The site on this target, a 2-iminobutanoate/2-iminopropanoate deaminase from Atribacterota, posed a chemical problem. Its helices and loops were rich in charged and polar side chains, and a binder had to repay the cost of displacing their water.

Target sequence: MDSIQVVVAGPKNVPYSGALYAGDFIYVSGQVPLDESKQVVGEDIETQTTFVLEKIETLLAKAGANLNHIVKTTVFLTDMKNFSKMNEAYGKKFKDIYPCRSCIEVGQLPAPVLIEIEAIAYFPKK

Starting nanobody: QVQLVESGGGLVQAGGSLRLSCAASGSISDVSYEGWYRQAPGKQRELVAAIFSSGSIDYADSVKGRFTLSRDNAKNTVYLQMNSLKPEDTAVYYCNVNTRRIYWGQGTQVTVSS

Structures and outcomes alike were computed, with each mutation's effect inferred from a modelled complex and never measured. Numbering runs sequentially along each chain, without an antibody scheme.

## Design 1: Thr99

With glutamate in place of the binder's Thr99, predicted affinity fell sharply. This CDR3 threonine had hydrogen-bonded through its backbone to the target's Asn66. Glutamate could in principle do the same, but the variant could not be placed reliably, leaving the cause unclear.

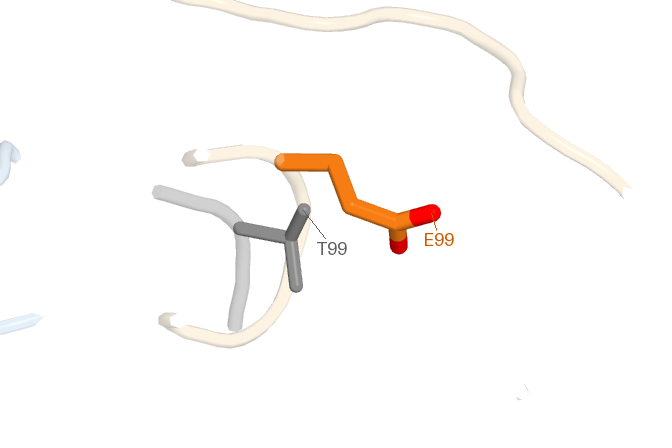
Glutamate in place of Thr99, with no target residue near enough to draw; close-ups show old side chains gray, new ones orange and target residues blue. The close-ups each come from a single predicted structure, whose polar contacts are dashed; the text counts only contacts that most of the models share.

## Design 2: Phe52

The variant with methionine in place of Phe52, in CDR2, was predicted to bind far worse. The ring had rested on the target's helical Glu57, Thr58 and Ala61. No dependable arrangement emerged with methionine, perhaps because a flexible chain replaced a flat face poorly.

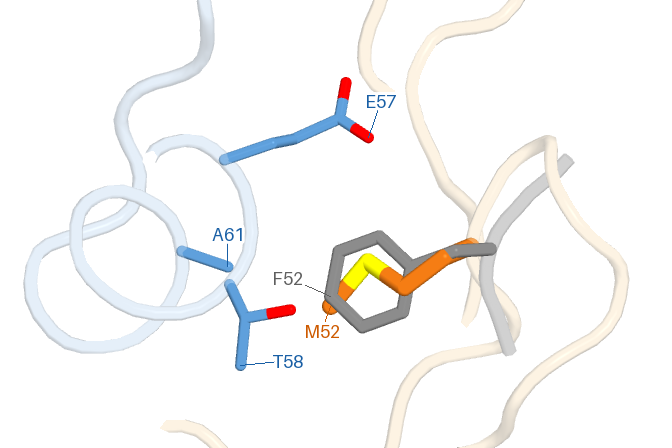
Methionine in place of Phe52, beside the target's Glu57, Thr58 and Ala61.

## Design 3: Arg100

Leucine in place of Arg100, in CDR3, greatly reinforced the modelled interaction. Arginine had formed a salt bridge with the target's Asp96; leucine lay against both Asp96 and Asn68. Exposed salt bridges often contribute little, so compact nonpolar contact may have been worth more. This became the best design so far.

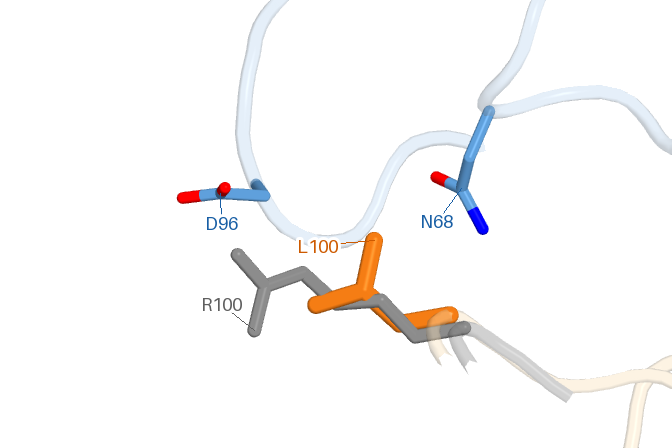
Leucine in place of Arg100, beside the target's Asn68 and Asp96.

## Design 4: Ile102

For leucine in place of Ile102, also in CDR3, the predicted binding outlook was strongly negative. Both isomers touched the target's Phe123, so the contacts did not explain the loss.

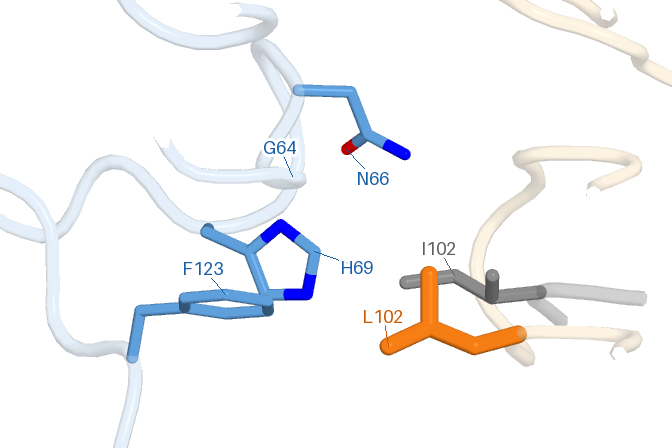
Leucine in place of Ile102, near the target's Asn66, His69 and Phe123.

## Design 5: Tyr33

Threonine in place of Tyr33, in CDR1, was judged strongly destabilizing for the modelled complex. Tyrosine had met the target's Ala61 and Asn66 and hydrogen-bonded to the backbone of Ala65. Threonine was probably too short for this, and the binder's position became uncertain.

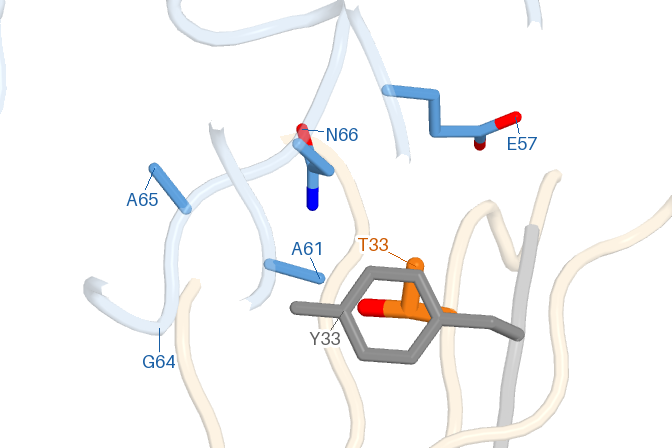
Threonine in place of Tyr33, near the target's Ala61, Ala65 and Asn66.

## Design 6: Phe52

With arginine in place of Phe52, predicted engagement was far poorer than for the best design so far. Although the target's Glu57 offered an opposite charge, no convincing complex formed. The ring's contact with Glu57, Thr58 and Ala61 apparently mattered more.

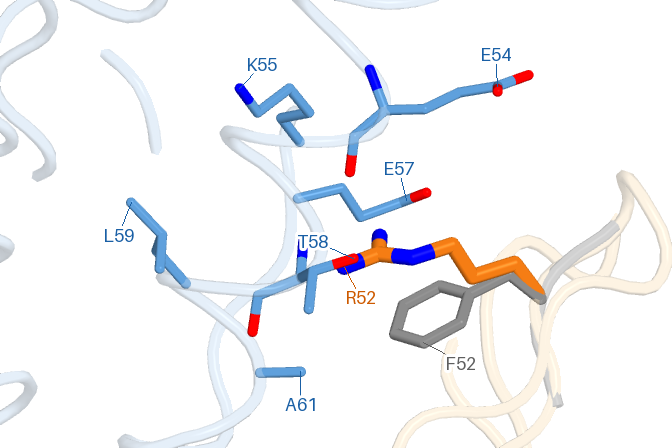
Arginine in place of Phe52, overlaid on the earlier design's pose, near the target's Glu57, Thr58 and Ala61.

## Design 7: Ser32

With asparagine in place of Ser32, in CDR1, predicted affinity stayed about level. Serine had only grazed the target's Glu57, Asn66, Asn68 and Lys95. Asparagine leaned on Asn66 and hydrogen-bonded to Lys95, perhaps merely replacing bonds to water. Serine stayed.

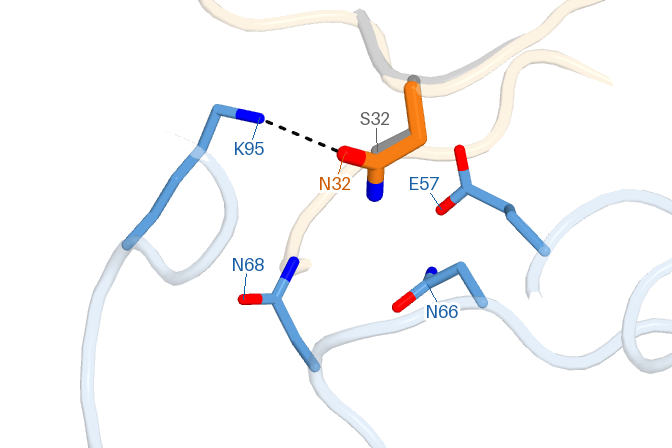
Asparagine in place of Ser32, near the target's Glu57, Asn66, Asn68 and Lys95.

## Design 8: Asn98

The variant with histidine in place of Asn98, in CDR3, was predicted to bind worse. Both residues touched and hydrogen-bonded to the target's Asn66. Histidine added contact with Ala65 but lost the hydrogen bond to the backbone of Gly64, the likely cost.

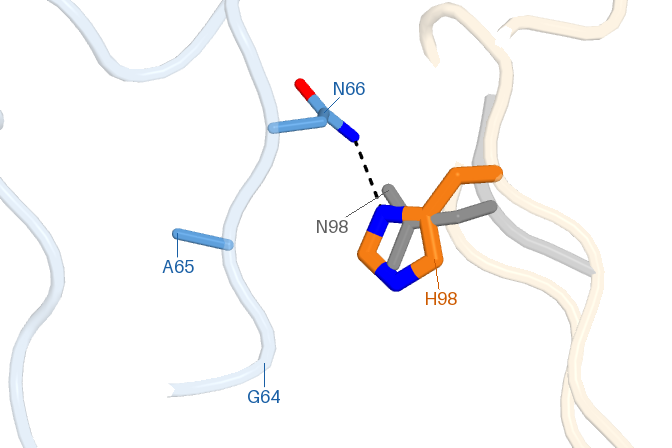
Histidine in place of Asn98, beside the target's Gly64, Ala65 and Asn66.

## Design 9: Ile102

Glycine in place of Ile102 badly undermined the modelled interaction. Lacking a side chain, it gave up the contact with the target's Phe123 and may have loosened the loop. The binder's Asp30 gained a salt bridge to the target's Lys95, which did not compensate.

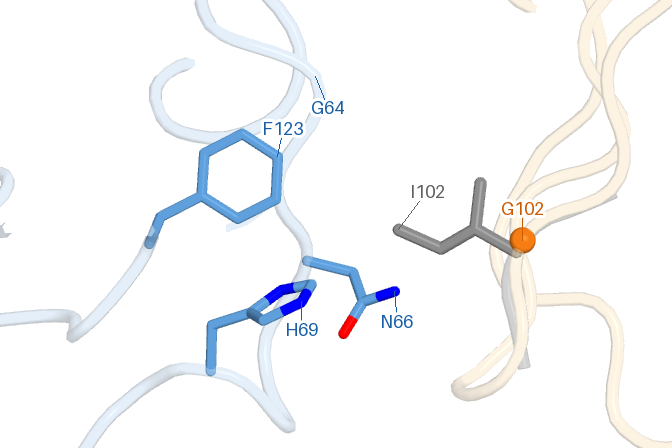
Glycine in place of Ile102, near the target's His69 and Phe123.

## Design 10: Tyr33

For methionine in place of Tyr33, the predicted outlook was strongly negative. The binder found no trustworthy placement. Methionine had length, but neither a ring to cover the target's Ala61 and Asn66 nor a hydroxyl for the Ala65 backbone.

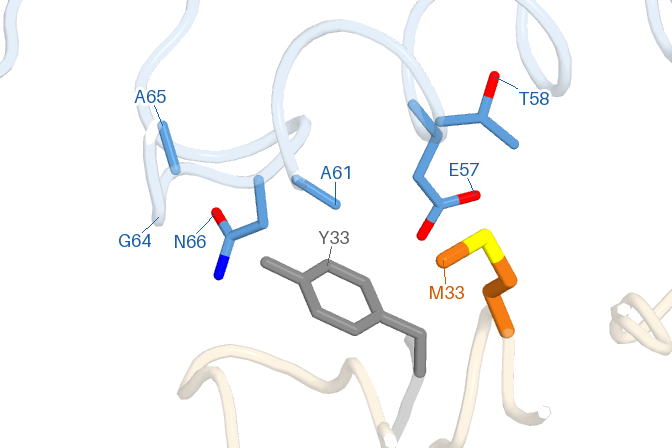
Methionine in place of Tyr33, near the target's Ala61, Ala65 and Asn66.

## Design 11: Asp58

Tyrosine in place of Asp58, in CDR2, was judged stabilizing for the modelled complex. A salt bridge with the target's Lys62 gave way to contact with Thr58 and Lys62, whose carbon chain could plausibly support a ring. The binder's Ser54 also gained a hydrogen bond to the target's Glu54, and its Lys64 a salt bridge to Glu36, while its Phe52 left Ala61. Tyr58 joined Leu100 in the best design so far.

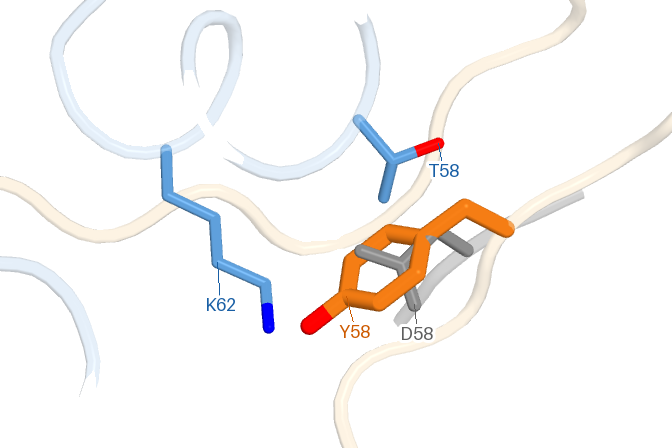
Tyrosine in place of Asp58, beside the target's Thr58 and Lys62.

## Design 12: Ile102

With lysine in place of Ile102, predicted engagement was far poorer than for the best design so far. Lysine hydrogen-bonded to the backbone of the target's Gly64 but abandoned Phe123. Given leucine's result too, the position seemed to need isoleucine's shape as well as its nonpolar character.

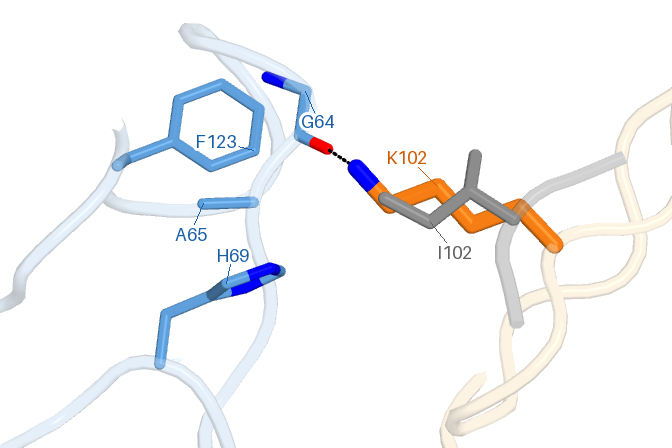
Lysine in place of Ile102, near the target's Gly64 and Phe123.

## Design 13: Ser56

With threonine in place of Ser56, in CDR2, predicted affinity hardly moved. Either residue only brushed the target's Glu54, so the extra methyl apparently found little to do. Serine was kept.

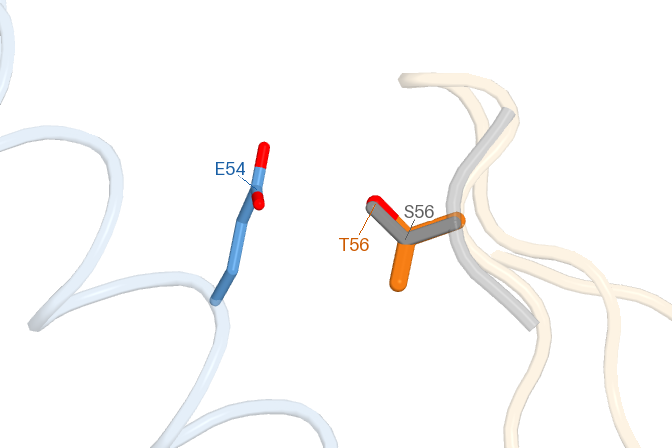
Threonine in place of Ser56, near the target's Glu54.

## Design 14: Tyr33

The variant with valine in place of Tyr33 was predicted to bind far worse, and its orientation was unresolved. Short and nonpolar, valine could not hydrogen-bond to the target's Ala65 backbone and probably covered little of Ala61 and Asn66.

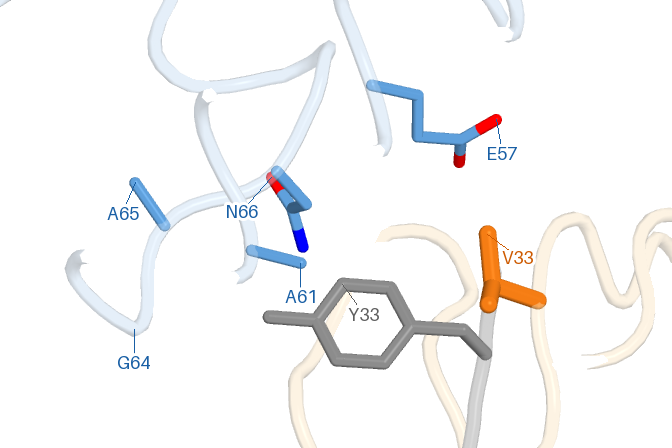
Valine in place of Tyr33, near the target's Ala61, Ala65 and Asn66.

## Design 15: Phe52

Asparagine in place of Phe52 undermined the modelled interaction. The ring had lain against the target's Glu57 and Thr58, whereas the small amide only skimmed Glu54 and Glu57. All three replacements thus pointed to a need for a broad, flat side chain.

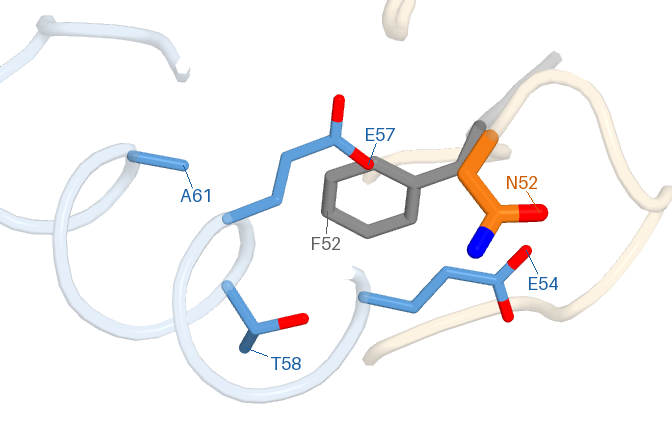
Asparagine in place of Phe52, near the target's Glu54, Glu57 and Thr58.

## Design 16: Tyr33

For leucine in place of Tyr33, the predicted outlook was negative. Leucine met the target's Glu57 instead of Ala61, Ala65 and Asn66. The binder seemed to shift: its Ser32, Phe52 and Ser53 gained contacts with the target's Glu57, Glu54 and Lys93, respectively, but its framework Tyr37 lost Gly64, and its Leu47 lost Ala61 and Lys62.

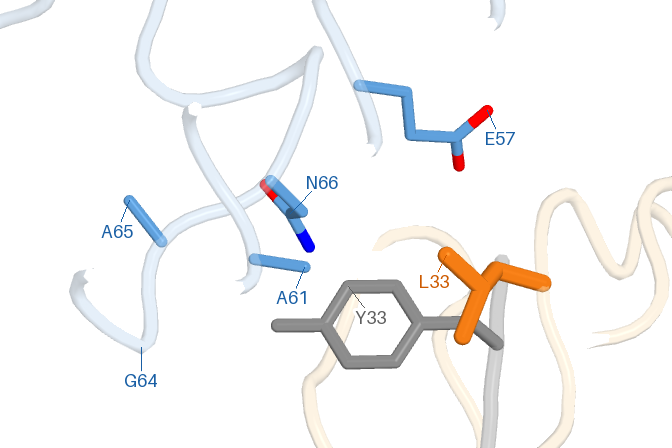
Leucine in place of Tyr33, near the target's Glu57, Ala61, Ala65 and Asn66.

## Design 17: Ser29

Threonine in place of Ser29, in CDR1, was judged about neutral for predicted binding. Neither residue made lasting contact with the target. The binder's Phe52 regained the target's Ala61 without evident benefit, and serine remained.

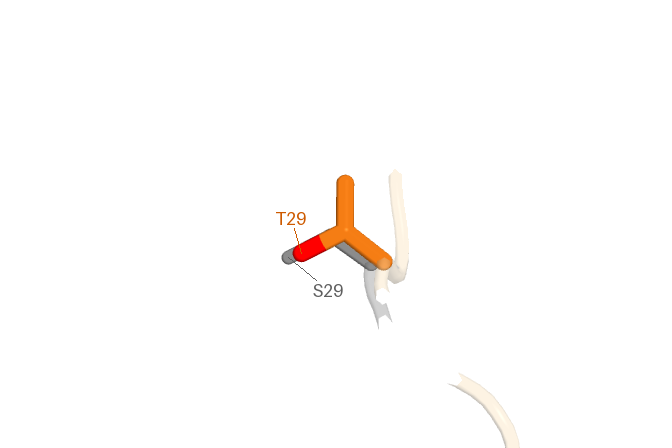
Threonine in place of Ser29, with no target residue near enough to draw.

## Design 18: Ser32

With tyrosine in place of Ser32, predicted engagement was better than for the best design so far. Where serine had made glancing contacts, tyrosine nestled against the target's Glu57, Asn66, Leu67, Asn68 and Lys95 and hydrogen-bonded to the Lys95 backbone. It probably filled space that asparagine could not, and it was kept.

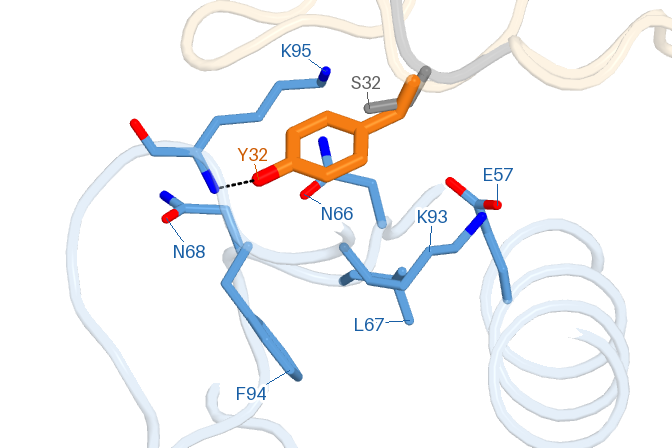
Tyrosine in place of Ser32, among the target's Glu57, Asn66, Leu67, Asn68 and Lys95.

## What the target wanted

The best design overall carried Tyr32, Tyr58 and Leu100. It was predicted to bind far better than the starting nanobody, with a confidently modelled interface.

Final sequence: QVQLVESGGGLVQAGGSLRLSCAASGSISDVYYEGWYRQAPGKQRELVAAIFSSGSIYYADSVKGRFTLSRDNAKNTVYLQMNSLKPEDTAVYYCNVNTLRIYWGQGTQVTVSS

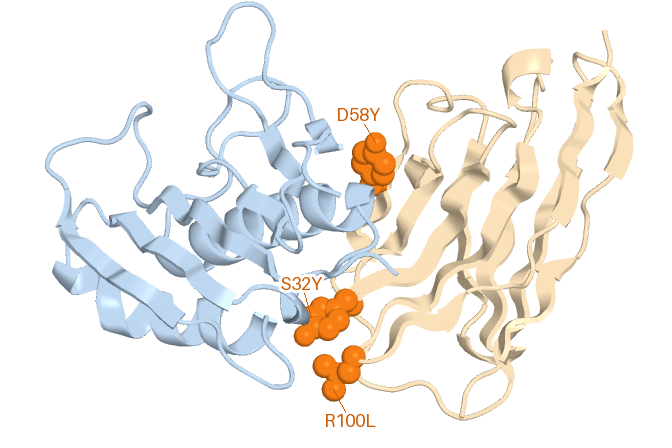
The final complex, with the target pale blue, the binder pale orange and side chains differing from the start as orange spheres.

The predictions favored aromatic rings along the target's helix: the binder's Phe52 over Glu57 and Thr58, and its Tyr58 over Thr58 and Lys62. They favored tyrosine at binder positions 32 and 33, combining broad contact with hydrogen bonds to the target's backbone at Lys95 and Ala65. The framework's Tyr37 and Leu47 lay around the target's Ala61, though neither was varied.

In CDR3, they favored Asn98 for bonding to the target's Gly64 and Asn66, threonine over glutamate at 99, leucine at 100 against Asn68 and Asp96, and isoleucine at 102 against His69 and Phe123. Swapping serine for threonine at binder positions 29 and 56 mattered little.

The changes to avoid were removing the rings at binder positions 33 and 52, replacing Asn98 or Ile102, and relying on charge pairing alone. Despite the site's many charges, the predictions preferred close-fitting, uncharged side chains to the original salt bridges at positions 58 and 100.